Interviewer: What is the target?

Designer: A DUF305 domain-containing protein from Methylobacteriaceae, possibly just one domain of it. The site is a helical surface mixing hydrophobic and polar side chains.

Interviewer: Here is the target sequence: MVDRGYPLRRLRVKDYNDNDVRFIRGMIPHHEMAIRMASTEIVYGSNPWAKQLALSIKAAQKAEIDQMRAWLTQRGLSESGGGHSM

And the starting design, a 93-residue minibinder: SNDAAANLAINRLYRKPALILVKGLIKEAKKDKSDDAKRFIKRLKRLLKELEEKGDDVDAKAVLREILAAIRSYENREKFGVVIQLLSAMLPN

Modelled complex:
């Protein structure tokens, strides 16, 4: 939506560019790898401290993935889209 | 550009694992009486102090990267192989 004759500052309210999108999309699979490693330690590990560490890492990584997915969804972006334009 | 507030919120999620990690590393490293272990522990204690004093204002990911660098410089780092792998996956760049 554009005001008569002139883009308003609100039309420029995009707070991101293509590099931001590539960054967020790329970070999700890295976090999923960390979650898999943490899950393996939680299930198969025997050291209580390492398992507690793995649990805390998994929790932080999952919460961050949720935020990154929400960031994409709120902007009408897909997780795996490859477009250079928004 | 990325929202600075969103980046701060994400970074705060890493304070708890950083605290768990640094405390456990100090406890384990104390079993090694070498001078290298003493330098490692001193470095870790400085990072622990930063985590505790800054609370939610701490750059927890930067602290985790410093912990990883400290582990990689530690002569007896082999006993922390799983920790190195977890940190490397958690902090890809």

How are edits judged?

Designer: Structures and binding effects alike are computed, not measured. Each mutant is compared with the parent sequence, the best binder so far, which stays unchanged unless I say an edit is kept.

Interviewer: Could K27E give the binder a tighter hold on the target?

Designer: No, the predicted hold stays similar. Binder position 27, in helix 1, has no lasting target contact as lysine or glutamate, which probably explains why reversing its charge matters so little.

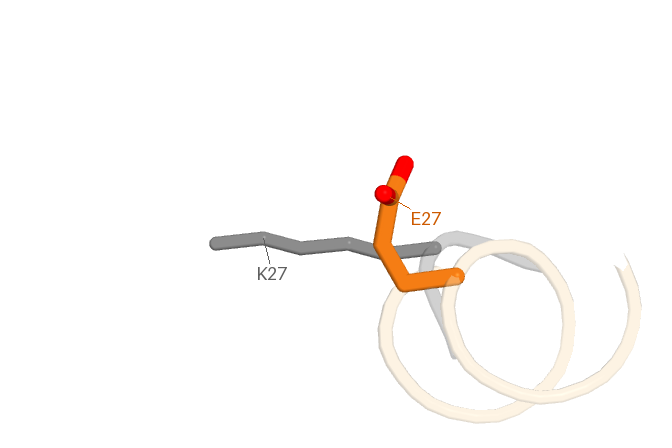
K27E, with no target residue near enough to draw; close-ups show old side chains in gray, new ones in orange and target residues in blue. Here and below, any dashes link polar atoms that lie close in one sampled model; the text counts only contacts that most of the models share.

Interviewer: Might the S1K and M90W mutant be expected to bind more poorly?

Designer: Yes, poorer binding is expected. The binder's Ser1 has no regular partner, but its Met90, in helix 4, rests against target Ile57 and Gln61. Rigid tryptophan may not fit where flexible methionine does, though the mutant's placement is uncertain and either edit could contribute.

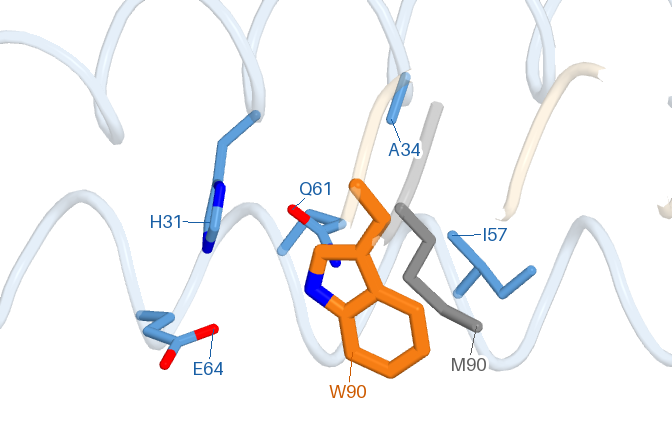
M90W near target Ile57, Gln61 and Glu64.

Interviewer: After L13R and K61R, how well does the binder bind?

Designer: Probably less well than before. Its Leu13, in helix 1, covers target Ala60, and its Lys61, in helix 3, forms a salt bridge with target Glu64. No reliable arrangement emerges for the mutant. Arginine could preserve the bridge, so I suspect the charge placed against alanine more.

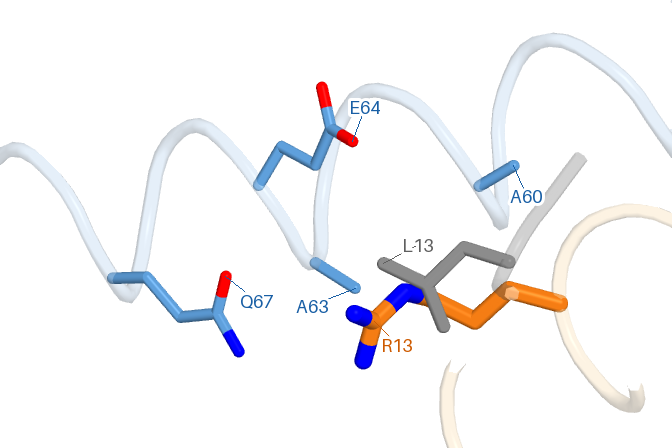
L13R near target Ala60, Ala63 and Glu64.

Interviewer: Would the G24L and V82Q mutant bind less well than the parent sequence?

Designer: Yes, less well, by prediction, and its position is unresolved. The binder's Gly24, in helix 1, only grazes target Trp49, while its Val82, in helix 4, has no firm contact. Leucine might crowd the tryptophan, but the edits aren't separated.

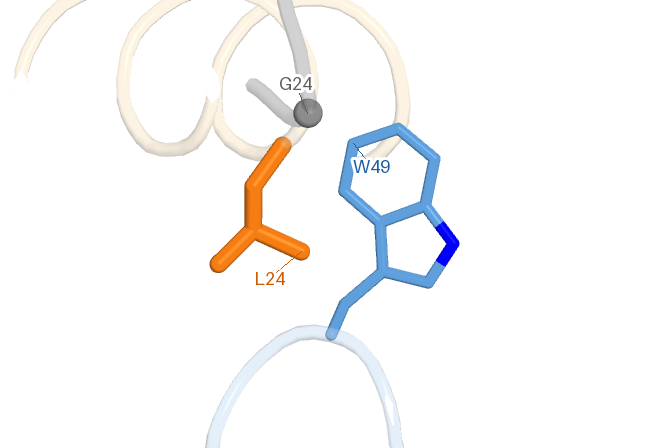
G24L beside target Trp49.

Interviewer: Could L86R tighten the hold?

Designer: No, a much looser hold is predicted. Binder Leu86, in helix 4, lies against target Met37, and with arginine the model finds no convincing fit. A long, charged side chain probably suits this greasy patch badly.

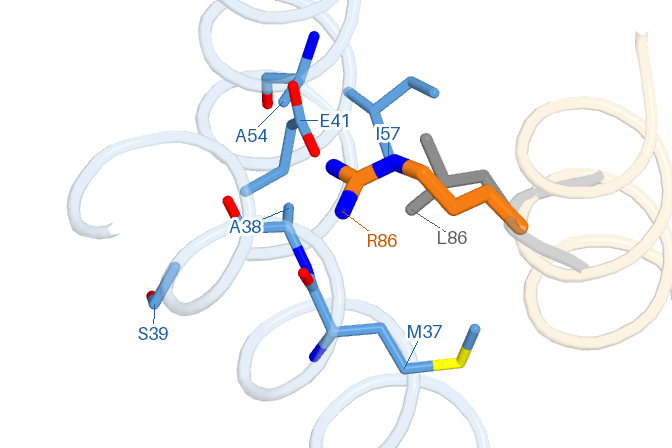
L86R laid onto the earlier design's pose, near target Met37, Ala38 and Ile57.

Interviewer: Might L21Y be expected to weaken binding?

Designer: Yes, far poorer binding is expected. Binder Leu21, in helix 1, sits against target Trp49 and Leu53. The mutant has no dependable docked structure, but I infer that there is too little room for a tyrosine ring.

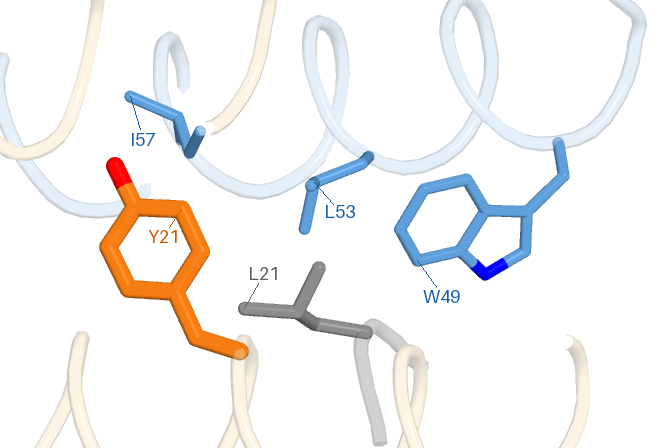
L21Y near target Trp49, Leu53 and Ile57.

Interviewer: How well does it bind after Y14R and K61F?

Designer: Probably less well. Binder Tyr14, in helix 1, presses on target Ala60 and Glu64 and hydrogen-bonds to target Gln61 and Glu64. The edits remove that ring and the charge behind binder Lys61's salt bridge. Either loss could matter, and the new contacts are unclear.

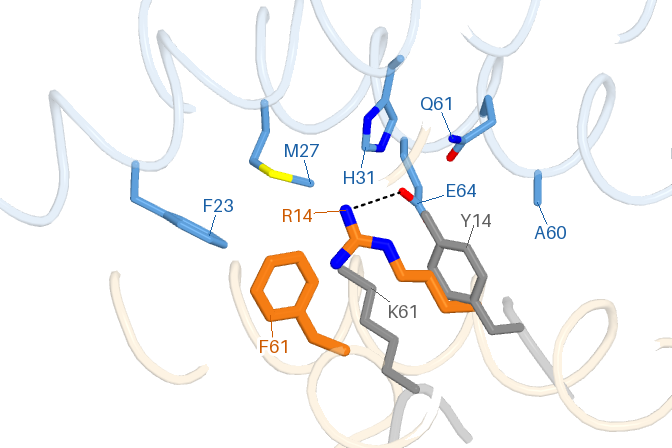
Y14R and K61F near target Ala60, Gln61 and Glu64.

Interviewer: Would G24W with Q85Y bind less well than the parent sequence?

Designer: Yes, the model ranks it lower and cannot place it reliably. Binder Gly24 skims target Trp49, and binder Gln85, in helix 4, skims target Met37. Large rings may overfill these margins. Both mutants that enlarge Gly24 lose ground, though each carries another edit.

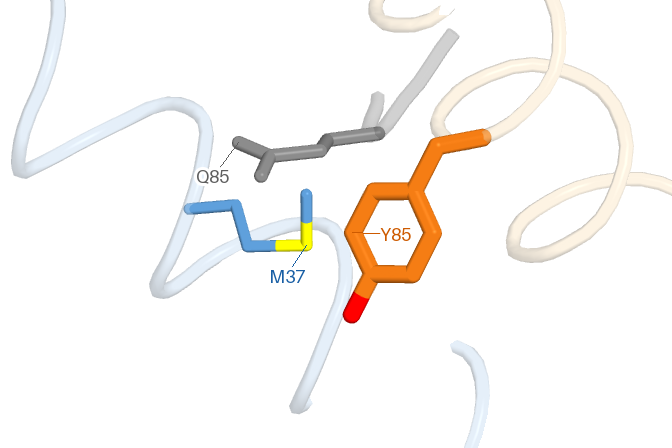
Q85Y beside target Met37.

Interviewer: Could V83E give a firmer grip?

Designer: No, the predicted grip is looser, with no settled binding mode. Binder Val83, in helix 4, just brushes target Trp49. Glutamate would bring a charge toward a hydrophobic surface, where shedding its water is probably costly.

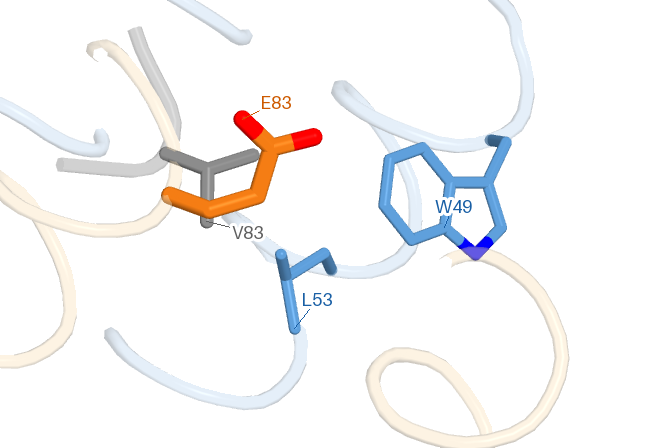
V83E near target Trp49 and Leu53.

Interviewer: Might I10M with I20K be expected to bind more poorly?

Designer: Yes, that is the expectation. In helix 1, binder Ile10 leans on target Glu64 and Gln67. Binder Ile20 meets target Gln52 and Leu53, and its backbone hydrogen-bonds to target Trp49. Lysine may spoil that packing, but the mutant's geometry is doubtful and methionine could share the blame.

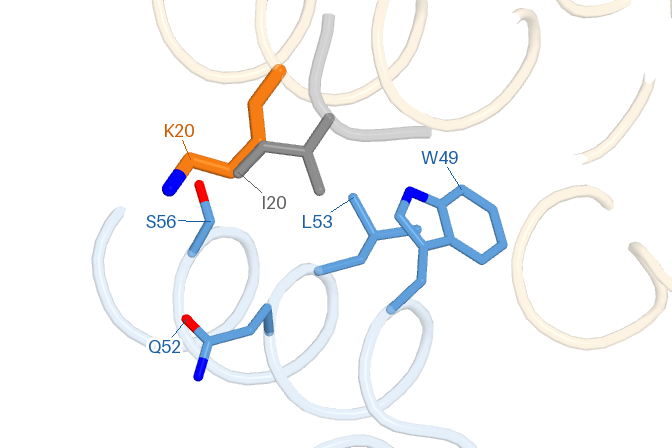
I20K near target Trp49, Gln52 and Leu53.

Interviewer: After I20V and L21K, how well does it bind?

Designer: Probably far less well, and no trustworthy complex emerges. Both binder residues originally contact target Leu53. Valine trims one side chain, while lysine puts length and charge beside target Trp49. I suspect the lysine more, without a mutant to isolate it.

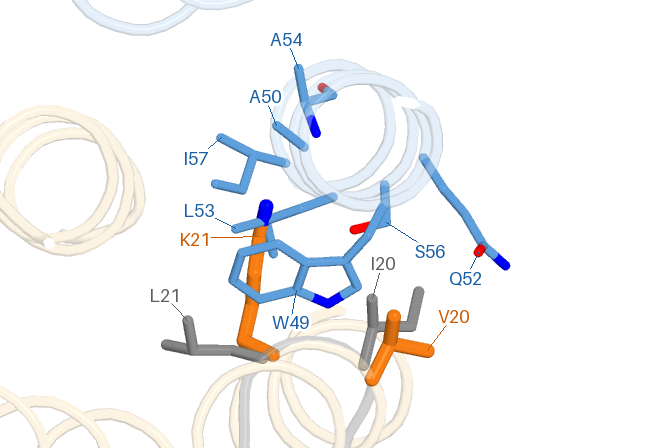
I20V and L21K laid onto the earlier design's pose, near target Trp49, Gln52 and Leu53.

Interviewer: Would S1D with L86A bind less well than the parent sequence?

Designer: Yes, far less well in the prediction, which leaves its orientation undetermined. Binder Ser1 is in a terminal loop with no fixed partner, whereas alanine removes most of the side chain that covers target Met37. That lost packing seems the likelier cause.

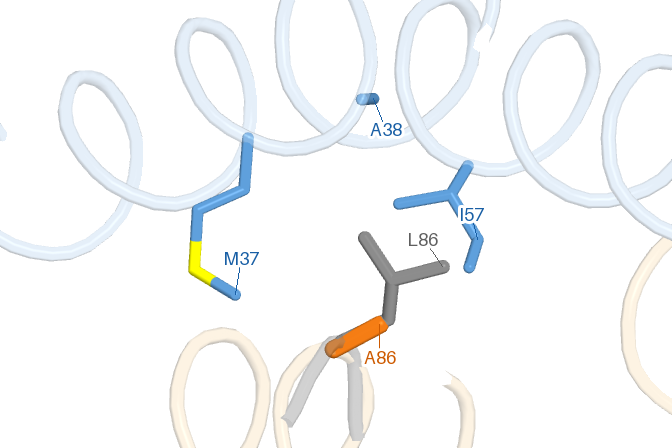
L86A laid onto the earlier design's pose, near target Met37, Ala38 and Ile57.

Interviewer: Could L21A with L86I give a tighter hold?

Designer: Yes, a much tighter hold is predicted, and both edits are kept. Binder Ala21 retains target Leu53 but gives up Trp49, which binder Leu25 now contacts. Binder Ile86 reaches target Ile57 as well as Met37. Elsewhere, binder Val82 meets target Glu41, and binder Asp3 forms a salt bridge with target Arg75. A smaller residue at 21 may let the helices settle better, but neither edit gets sole credit.

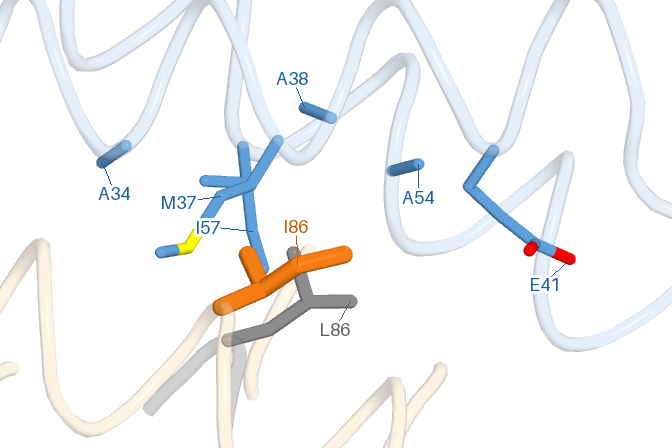
L86I near target Met37, Ala38 and Ile57.

Interviewer: Might S1D alone be expected to weaken this new parent sequence?

Designer: No, binding should be similar. Where serine had no partner, aspartate only grazes target Asp15, and binder Ile10 picks up target Gln67. This supports L86A as the cause of the earlier drop, although the parent sequence differs.

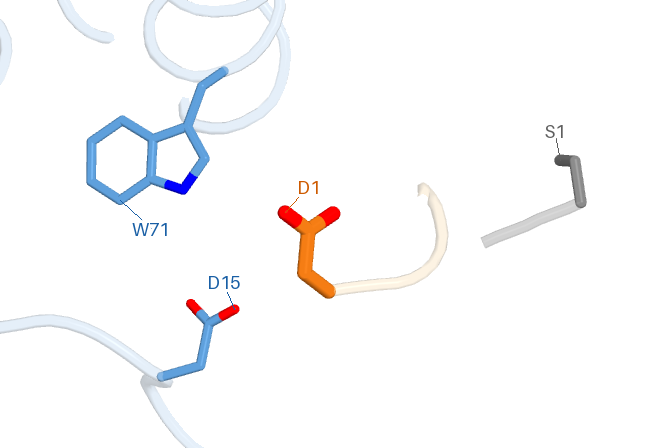
S1D near target Asp15 and Trp71, with the old binder laid onto the new pose.

Interviewer: After V83Y, how well does it bind?

Designer: Probably far less well. Binder Val83 now nestles against target Trp49 and Leu53, but tyrosine keeps only Trp49. Binder Pro17 gains target Ile57, yet binder Leu25 loses the tryptophan and the Asp3 salt bridge disappears. The bulky ring seems to displace its neighbors.

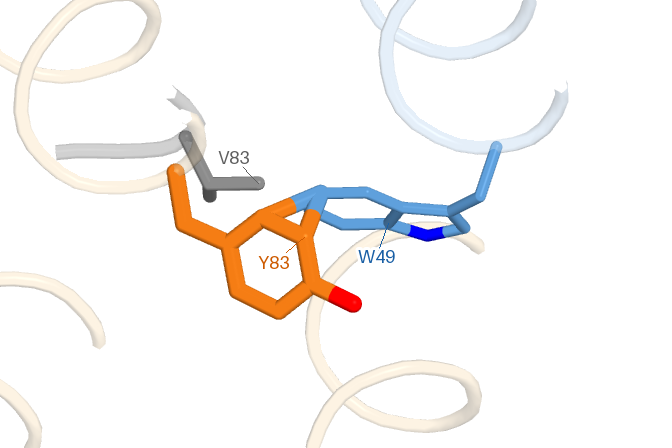
V83Y beside target Trp49, with the old binder laid onto the new pose.

Interviewer: Would P17T bind less well than the parent sequence?

Designer: No, it is predicted to bind better, so it is kept. Binder Pro17, in helix 1, merely rests on target Ser56. Threonine hydrogen-bonds to that serine and touches target Ile57. It offers a hydroxyl and a backbone NH that proline lacks, plausibly explaining the gain. Binder Ile10, Leu13 and Gln85 add packing, while the Asp3 bridge and Val82 contact go.

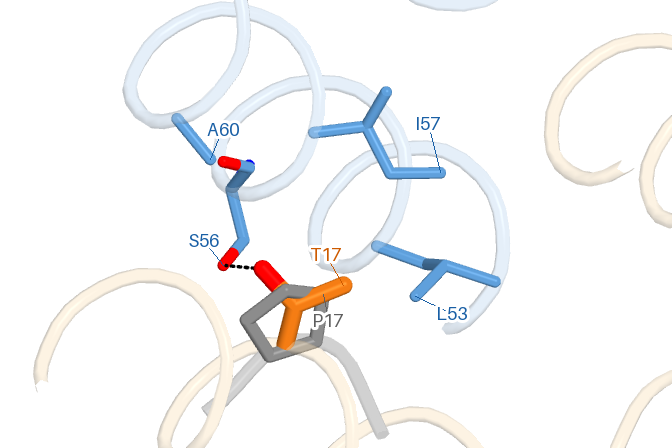
P17T near target Leu53, Ser56 and Ile57.

Interviewer: Could K42R with I86L tighten the hold?

Designer: Yes, a tighter hold is predicted, and both are kept. Binder position 42, in helix 2, stays out of steady contact. The restored Leu86 keeps target Met37 and Ala38 and trades Ile57 for Ala54. Binder Val82 regains target Glu41 and binder Ala89 reaches target Met37, while binder Ala21 and Gln85 lose their packing. Leucine may fit better here, which hints that L21A drove the earlier gain, though K42R could act indirectly.

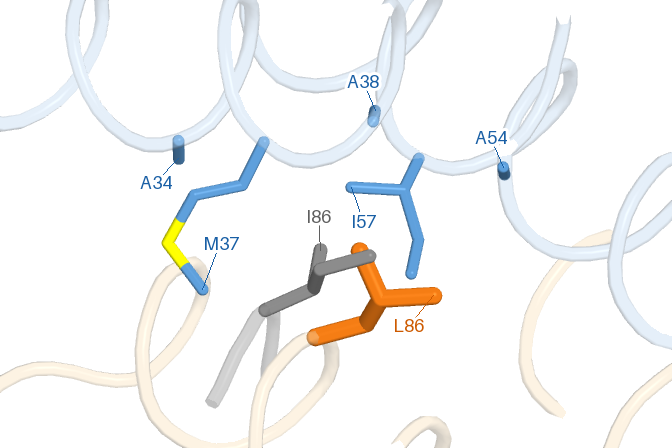
I86L near target Met37, Ala38, Ala54 and Ile57.

Interviewer: Might Q85H with P92L be expected to bind more poorly?

Designer: No, binding should be similar. Binder His85 lies against target Met37, which glutamine only brushed. Binder Leu92, in the end loop, keeps proline's contact with target Met27 and adds His30. The contacts don't explain why this extra packing brings no clear gain.

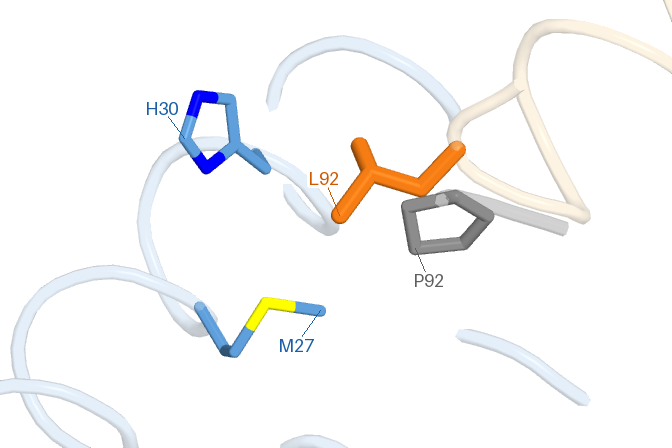
P92L near target Met27 and His30.

Interviewer: Which design is best overall?

Designer: The one carrying P17T, L21A and K42R, with Leu86 restored. Its modelled interface is confident, and it is predicted to bind far better than the start.

Its sequence is: SNDAAANLAINRLYRKTALIAVKGLIKEAKKDKSDDAKRFIRRLKRLLKELEEKGDDVDAKAVLREILAAIRSYENREKFGVVIQLLSAMLPN

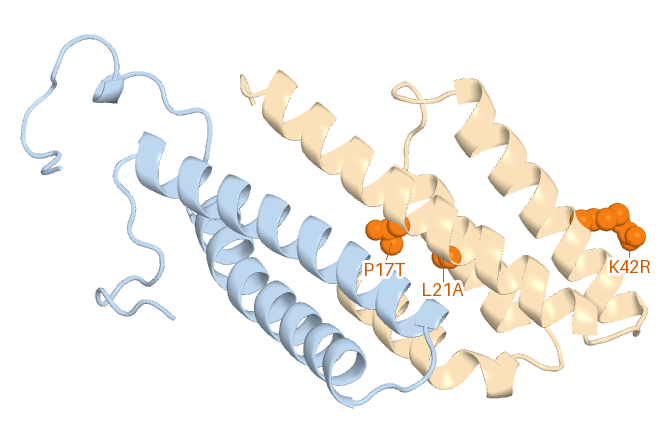
The final complex, with the target pale blue, the binder pale orange and side chains that differ from the start as orange spheres.

Interviewer: What does this target want from a binder?

Designer: The predictions favor closely fitted hydrophobic side chains on helices 1 and 4. That means leucine or isoleucine at binder position 86 against target Met37, with leucine in the best design. Around target Trp49 and Leu53, they favor binder Ile20, Leu25, Phe80 and a compact Val83, with a small residue at 21. Binder Leu13 and Met90 extend the packing to target Ala60 and Ile57.

The favored polar partners are binder Thr17 for target Ser56, binder Tyr14 for target Gln61 and Glu64, and binder Lys61 for that same glutamate. The predictions argue against charge at binder positions 83 and 86, and probably 21, against large rings at 21 and 83, and probably against shrinking 86 to alanine.